Biochemist: The target is a Streptomyces cold-shock protein: MATGTVKWFDAEKGFGLISPDDGGPDVYAHRSAVNTGGLGVFGENVRVDYHLIVGVRGPTAANITVVV

The starting design is an 81-residue minibinder: DVEFLKEMLSNMEDSAPKAVSRGQAEGFQSMINFSENLAKAEKKNNPKNAKRVDKLLKRIEKLKKRVKKLVAEHRAKVASQ

Co-folded model of the target and the binder:
């Protein structure tokens, strides 16, 4: 499990980037990976927990949960 | 993977011209950098895809120039305040 801050999110297309707390490269975030209830507050500067997946799509986030 | 890159690029091409704020324009610039790095990695790791990736890099460069212009316009607005 990793933590970070939403750097930017395009609500229309449902994608954006997370800036990891540990200073790693930006992580791709798709709205389908945001846990139920989180999309209502998901946007720039929102803090999140997520699972980092590194594969053929580069660093991507799964199981994204908004942290209050 | 080339199909994921194509999808991201198409989404950005649709949305970036509609950016109405500095934050939106800078966000697209960040996503373009992410896409460019991913494309370069795909070309390095799968040289057989180089022709397809080169086409995507040309599209990325065009979008990069457009978004760079938008960011400069928004910065000029802030500087004039």
């Amino acid at each position: 499990m990793a933590t970070g801050t939403v750097k930017w999110f395009d609500a229309e297309k449902g994608f954006g980037l997370i800036s990891p707390d540990d200073g790693g490269p930006d992580v791709y975030a798709h709205r389908s990976a945001v846990n139920t209830g989180g999309l209502g507050v998901f946007g720039e500067n929102v803090r999140v927990d997520y699972h980092l997946i590194v594969g053929v799509r580069g660093p991507t986030a799964a199981n994204i949960t908004v942290v209050v | 993977d080339v199909e994921f890159l194509k999808e991201m690029l198409s989404n950005m091409e649709d949305s970036a011209p509609k950016a109405v704020s500095r934050g939106q324009a800078e966000g697209f610039q960040s996503m373009i950098n992410f896409s460019e790095n991913l494309a370069k990695a795909e070309k390095k790791n799968n040289p057989k895809n180089a022709k397809r990736v080169d086409k995507l890099l040309k599209r990325i460069e065009k979008l990069k120039k457009r978004v760079k212009k938008l960011v400069a316009e928004h910065r000029a607005k802030v500087a004039s305040q």

How does it sit?

Structural biologist: Two binder helices lie across the target's strands, covering its Trp8, Phe15, Leu17 and Tyr28 and reaching the loops bearing Lys13 and Arg57. All structures and binding outcomes here are computed, not measured.

Biochemist: Binder Met31, in helix 2, touches target Trp8, Phe15, Gly16, Leu17 and Tyr28. Does Met31 to Phe leave predicted binding intact?

Structural biologist: Yes, and it improves it greatly, making this mutant the current lead. Phe keeps those neighbours, and its rigid ring probably fills the aromatic patch better. Binder Ser15 and Ala19 also reach target Trp8.

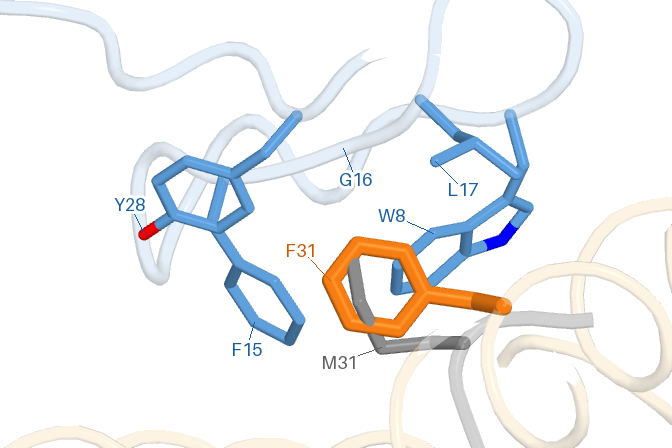
Met31 to Phe, with the old side chain gray, the new one orange, and target Trp8, Phe15, Gly16, Leu17 and Tyr28 blue. Here and below, any dashes link polar atoms that lie close in one sampled model; the text goes by what most predictions agree on, which may be fewer bonds.

Biochemist: Binder Gly27 grazes target Lys7 and Trp8. Does Gly27 to Tyr weaken binding?

Structural biologist: Yes, sharply, in the prediction. Tyr meets target Lys7 and Glu44, while binder Arg22 loses its salt bridge to target Glu12. The bulky ring may displace the helix.

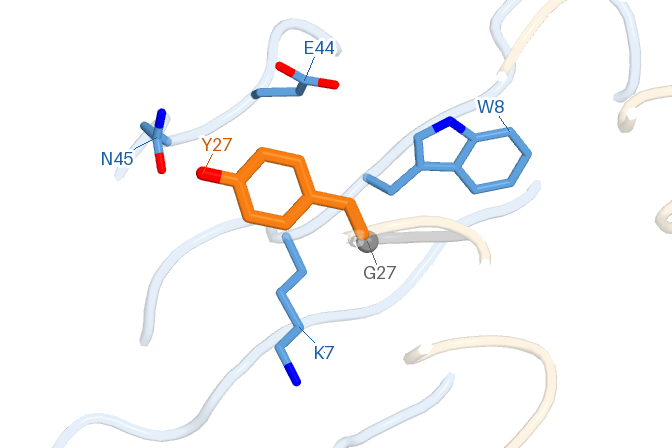
Gly27 to Tyr beside target Lys7, Trp8 and Glu44.

Biochemist: Binder Phe4 rests against target Tyr28 and Arg57. True or false: Phe4 to Leu makes a weaker binder.

Structural biologist: True, it is predicted to be weaker. Leu trades both for target Val56, and binder Asp1 loses its salt bridge to Arg57. Leu likely lacks the ring's reach and flat face.

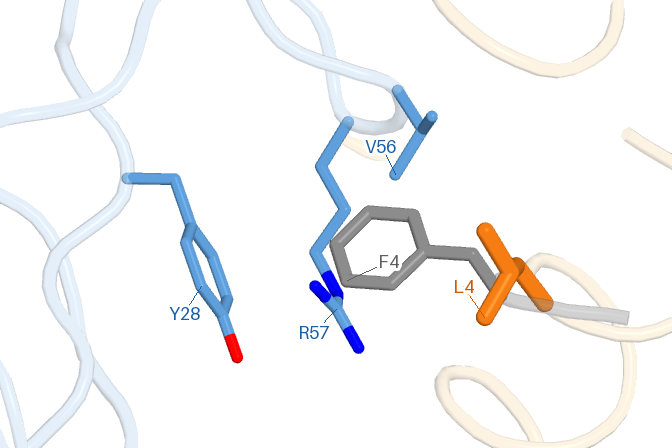
Phe4 to Leu near target Tyr28, Val56 and Arg57.

Biochemist: Binder Gln24 lies against target Trp8 and hydrogen-bonds to it. Does Gln24 to Glu disrupt association?

Structural biologist: No, modelled association is essentially unaffected, and the current lead stays. The similarly shaped Glu keeps both interactions, though its charge sits near target Glu44.

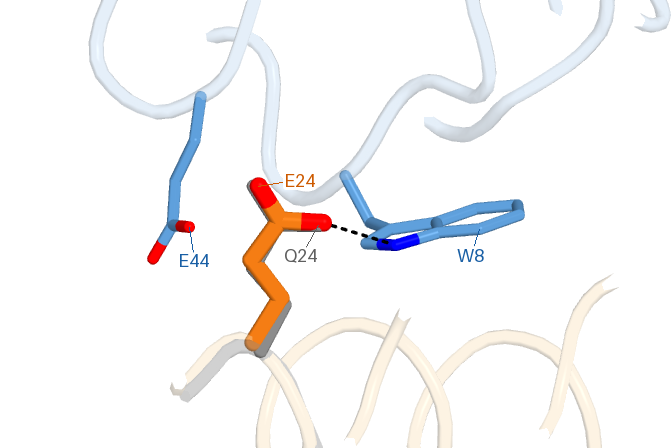
Gln24 to Glu with target Trp8 and Glu44.

Biochemist: Does binder Gln24 to Ile, at that same Trp8 contact, leave binding intact?

Structural biologist: No, it badly impairs predicted binding, and no reliable bound arrangement emerges. Ile's side chain cannot hydrogen-bond as Gln and Glu do, which may be why.

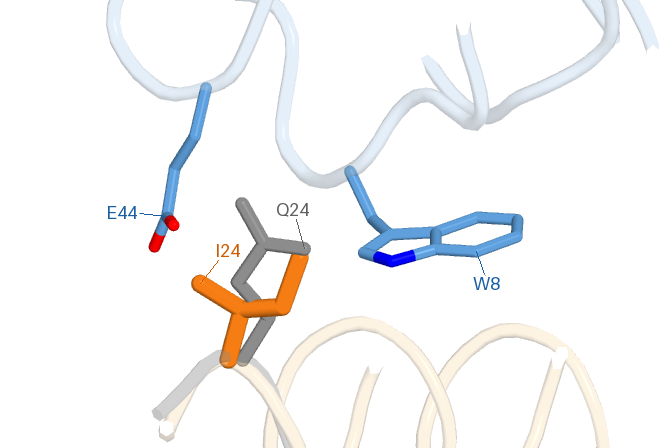
Gln24 to Ile laid onto the earlier design's pose, near target Trp8 and Glu44.

Biochemist: Binder Phe4 touches target Tyr28 and Arg57, and binder Asp14 salt-bridges to target Lys13. Does Phe4 to Tyr with Asp14 to Thr weaken binding?

Structural biologist: Yes, it is expected to. Tyr keeps Arg57 but loses Tyr28, and Thr offers Lys13 only an uncharged hydrogen bond. Either could be responsible.

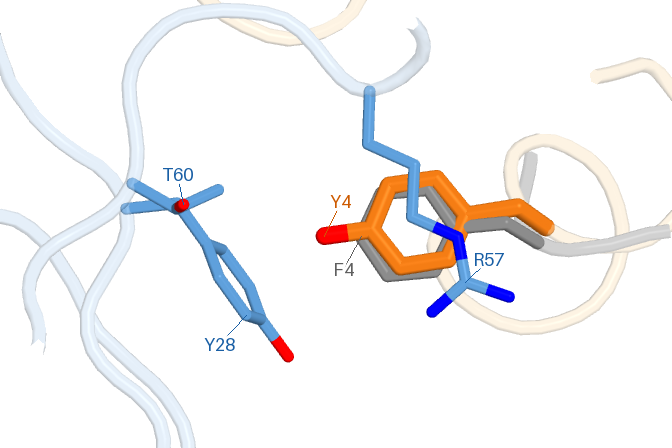
Phe4 to Tyr near target Tyr28, Arg57 and Thr60.

Biochemist: Binder Phe31 fills the aromatic patch, and binder Phe34 covers target Leu17, Asp26, Tyr28 and Pro59. True or false: Phe31 to Trp with Phe34 to Asn weakens binding.

Structural biologist: True, predicted binding falls steeply, and the binder's placement becomes uncertain. Trp may be too large, or Asn too small and polar.

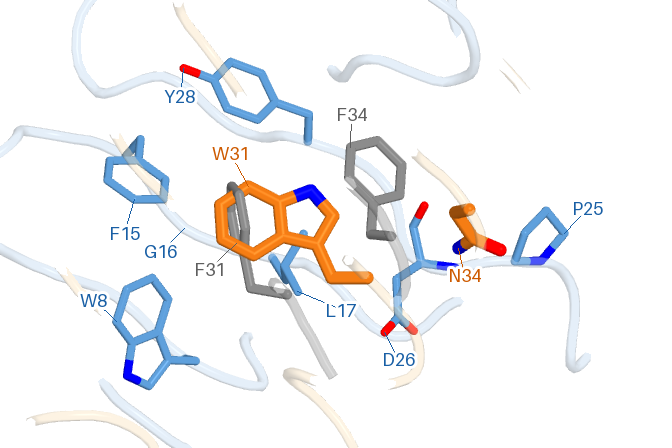
Phe31 to Trp and Phe34 to Asn around target Trp8, Phe15, Leu17 and Tyr28.

Biochemist: Binder Asp1 and Arg22 salt-bridge to target Arg57 and Glu12, respectively. Does Asp1 to Pro with Arg22 to Tyr disrupt association?

Structural biologist: Yes, computed association suffers. Pro only brushes target Val56, and Tyr finds no lasting partner. Losing either charge pair could explain it.

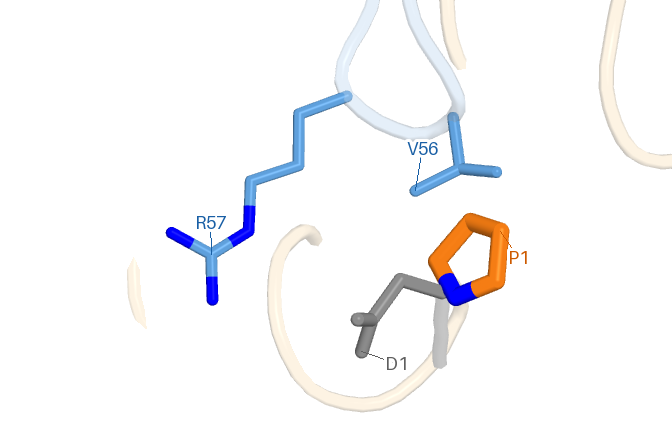
Asp1 to Pro near target Val56 and Arg57.

Biochemist: Binder Met12 touches target Phe15, and binder Phe28 touches target Trp8. Does Met12 to Val with Phe28 to Val leave binding intact?

Structural biologist: Yes, predicted binding improves, and this becomes the current lead. Each valine keeps its partner. Compact side chains may let the helices settle closer, though neither substitution can be credited alone.

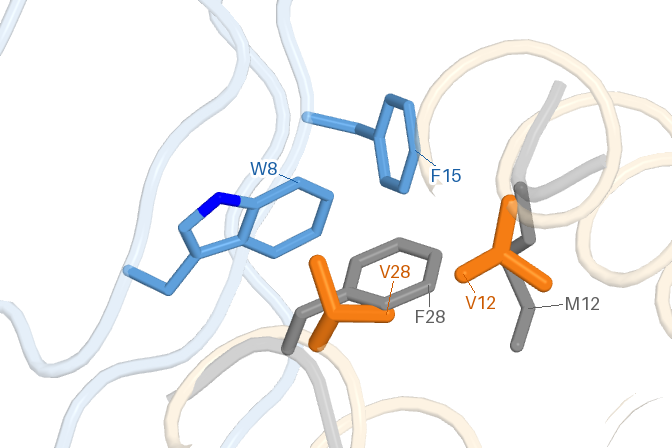
Met12 to Val and Phe28 to Val against target Phe15 and Trp8.

Biochemist: Binder Glu26 has no stable target contact. Does Glu26 to Lys weaken binding?

Structural biologist: No, it strengthens it in the model and joins the current lead. Lys has no stable partner either, so contacts don't explain the gain.

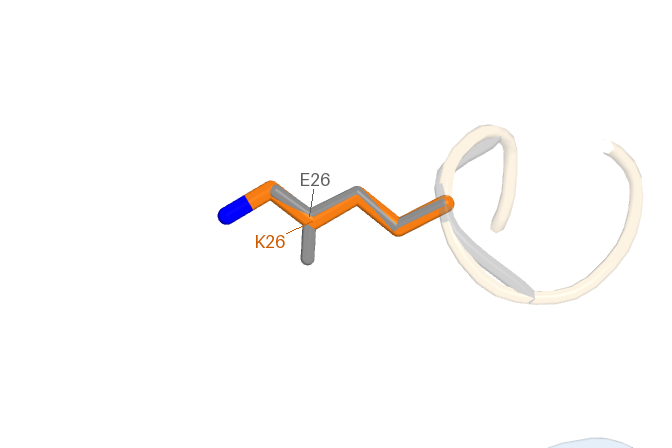
Glu26 to Lys, with no target residue close enough to draw.

Biochemist: Binder Gly27 skims target Trp8, beside Phe31 on the aromatic patch. True or false: Gly27 to Ala with Phe31 to Leu makes a weaker binder.

Structural biologist: True, much weaker by prediction. Ala presses on target Lys7 and Trp8, Leu loses target Gly16 and Tyr28, and binder Gln24's hydrogen bond moves from Trp8 to Glu44. Crowding at 27 and underfilling at 31 are both plausible.

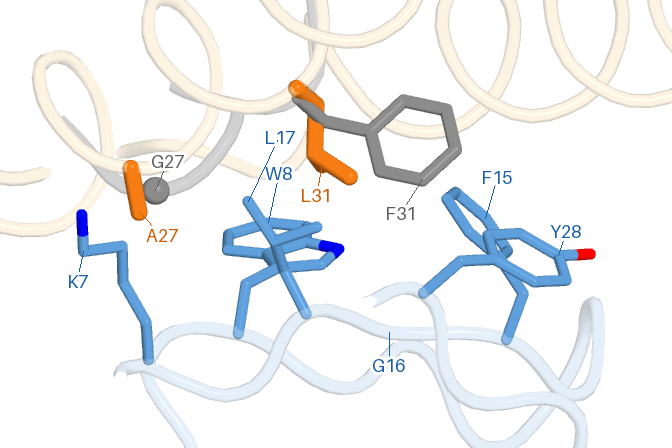
Gly27 to Ala and Phe31 to Leu near target Lys7, Trp8, Phe15, Leu17 and Tyr28.

Biochemist: Binder Lys18 salt-bridges to target Asp10 and Glu12, while Phe31 spans the patch. Does Lys18 to Met with Phe31 to Ala disrupt association?

Structural biologist: Yes, severely, as modelled. Met holds neither acid, and Ala reaches only target Trp8. Both charge pairing and hydrophobic burial probably suffer.

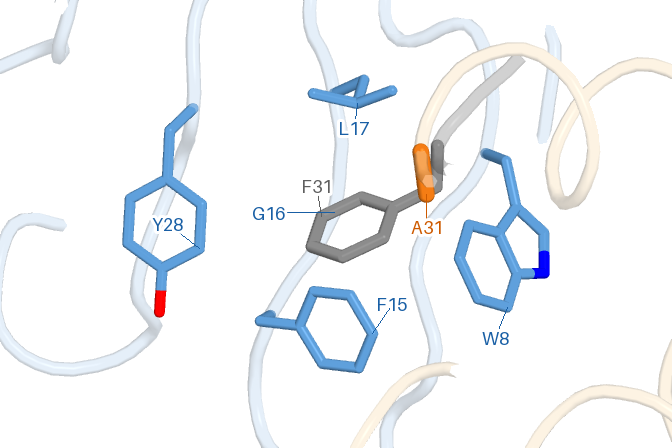
Phe31 to Ala facing target Trp8, Phe15, Gly16, Leu17 and Tyr28.

Biochemist: Binder Ser30 hydrogen-bonds to target Lys7. Does Ser30 to Gln leave binding intact?

Structural biologist: No, it impairs predicted binding. Gln touches Lys7 without the hydrogen bond, and binder Leu38 leaves target Arg57. Serine's short reach seems to fit better.

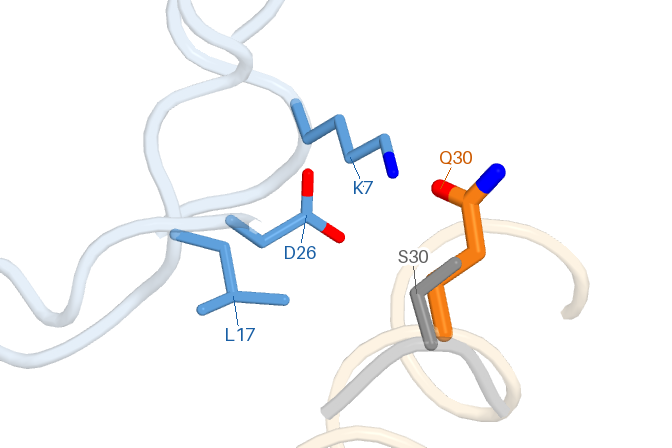
Ser30 to Gln near target Lys7, Leu17 and Asp26.

Biochemist: Binder Asp14 pairs with target Lys13, and binder Val28 touches target Trp8. Does Asp14 to Asn with Val28 to Ile weaken binding?

Structural biologist: Yes, a large drop is predicted. Both keep their neighbours, but neutral Asn cannot form the salt bridge. That is a likely cause, though Ile's extra bulk may contribute.

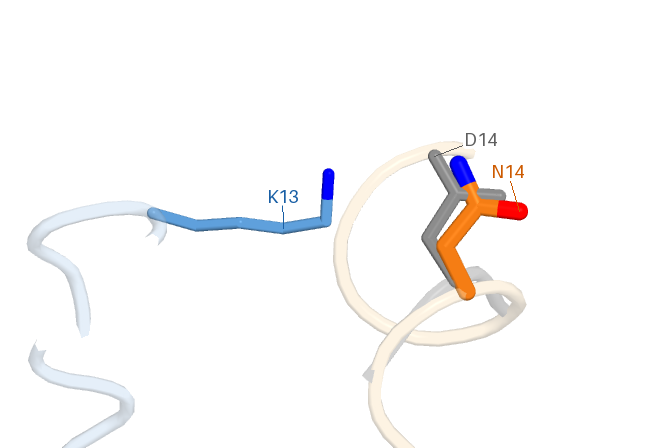
Asp14 to Asn beside target Lys13.

Biochemist: Binder Ala25 and Ser35 make no persistent target contact. True or false: Ala25 to Gly with Ser35 to Ala makes a weaker binder.

Structural biologist: False, it is predicted to be stronger and becomes the current lead. Neither new residue engages the target, and binder Lys18 even loses its salt bridge to target Asp10, so contacts leave this unexplained.

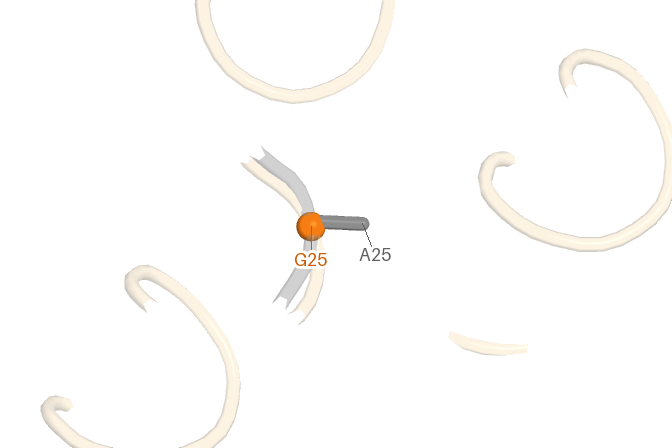
Ala25 to Gly, with no target residue near enough to show.

Biochemist: In this background, binder Asp14 still pairs with target Lys13, and Val28 with target Trp8. Does Asp14 to Asn with Val28 to Ile disrupt association here?

Structural biologist: Yes, predicted association weakens, though less steeply than before. Ile retains Trp8, while Asn scarcely reaches Lys13, again suggesting that the charge matters.

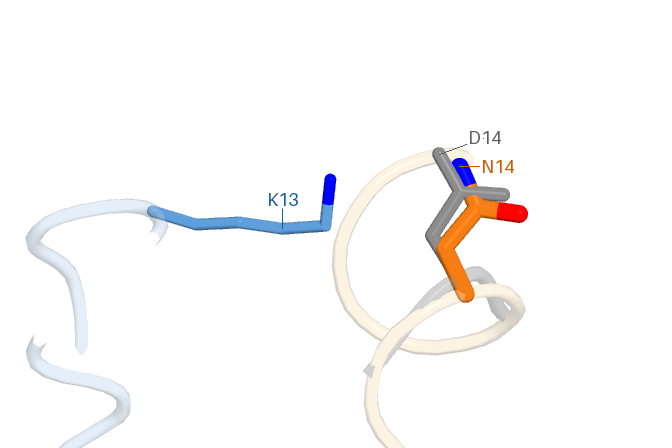
Asp14 to Asn with target Lys13.

Biochemist: Beside that Asp14 salt bridge, binder Ser15 touches target Trp8 and hydrogen-bonds to target Asp10. Does Asp14 to Arg with Ser15 to Lys leave binding intact?

Structural biologist: No, computed binding is greatly impaired. Lys gains salt bridges to target Asp10 and Glu12, but Arg puts positive charge beside target Lys13, and binder Val12 shifts from target Phe15 to Trp8. Repulsion or crowding may outweigh the new pairs.

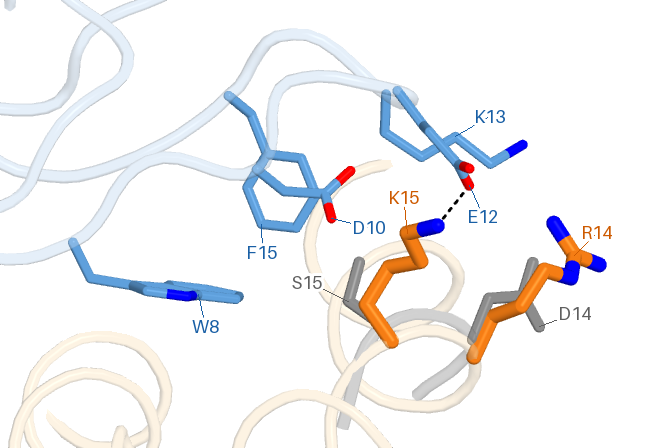
Asp14 to Arg and Ser15 to Lys near target Trp8, Asp10, Glu12, Lys13 and Phe15.

Biochemist: Which design is best overall?

Structural biologist: The one carrying Met12 to Val, Ala25 to Gly, Glu26 to Lys, Phe28 to Val, Met31 to Phe and Ser35 to Ala. Its interface is modelled confidently, and it is predicted to bind far better than the start.

Its sequence is: DVEFLKEMLSNVEDSAPKAVSRGQGKGVQSFINFAENLAKAEKKNNPKNAKRVDKLLKRIEKLKKRVKKLVAEHRAKVASQ

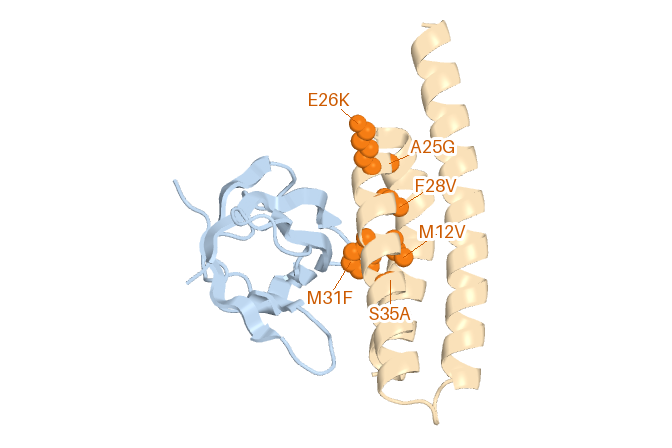
The final complex, with the target pale blue, the binder pale orange and side chains that differ from the start as orange spheres.

Biochemist: So what does this target want from a binder?

Structural biologist: The predictions favor hydrophobic cover for its exposed aromatic face: binder Phe31 at the centre, flanked by Phe4 and Phe34, with compact valines at 12 and 28. Around that, they favor Gln or Glu at 24 to hydrogen-bond to target Trp8, Ser30 for target Lys7, and Ser15 for target Asp10. Complementary charges appear useful at the rim, with binder Asp14 facing Lys13, Asp1 facing Arg57 and Lys18 facing Glu12, though these were only changed alongside other positions.

They disfavor bulk at binder 27, Leu at 4, Ile at 24 and Gln at 30. Mutants that replaced Phe31 or removed Asp14's charge also fared worse, always with a second substitution present.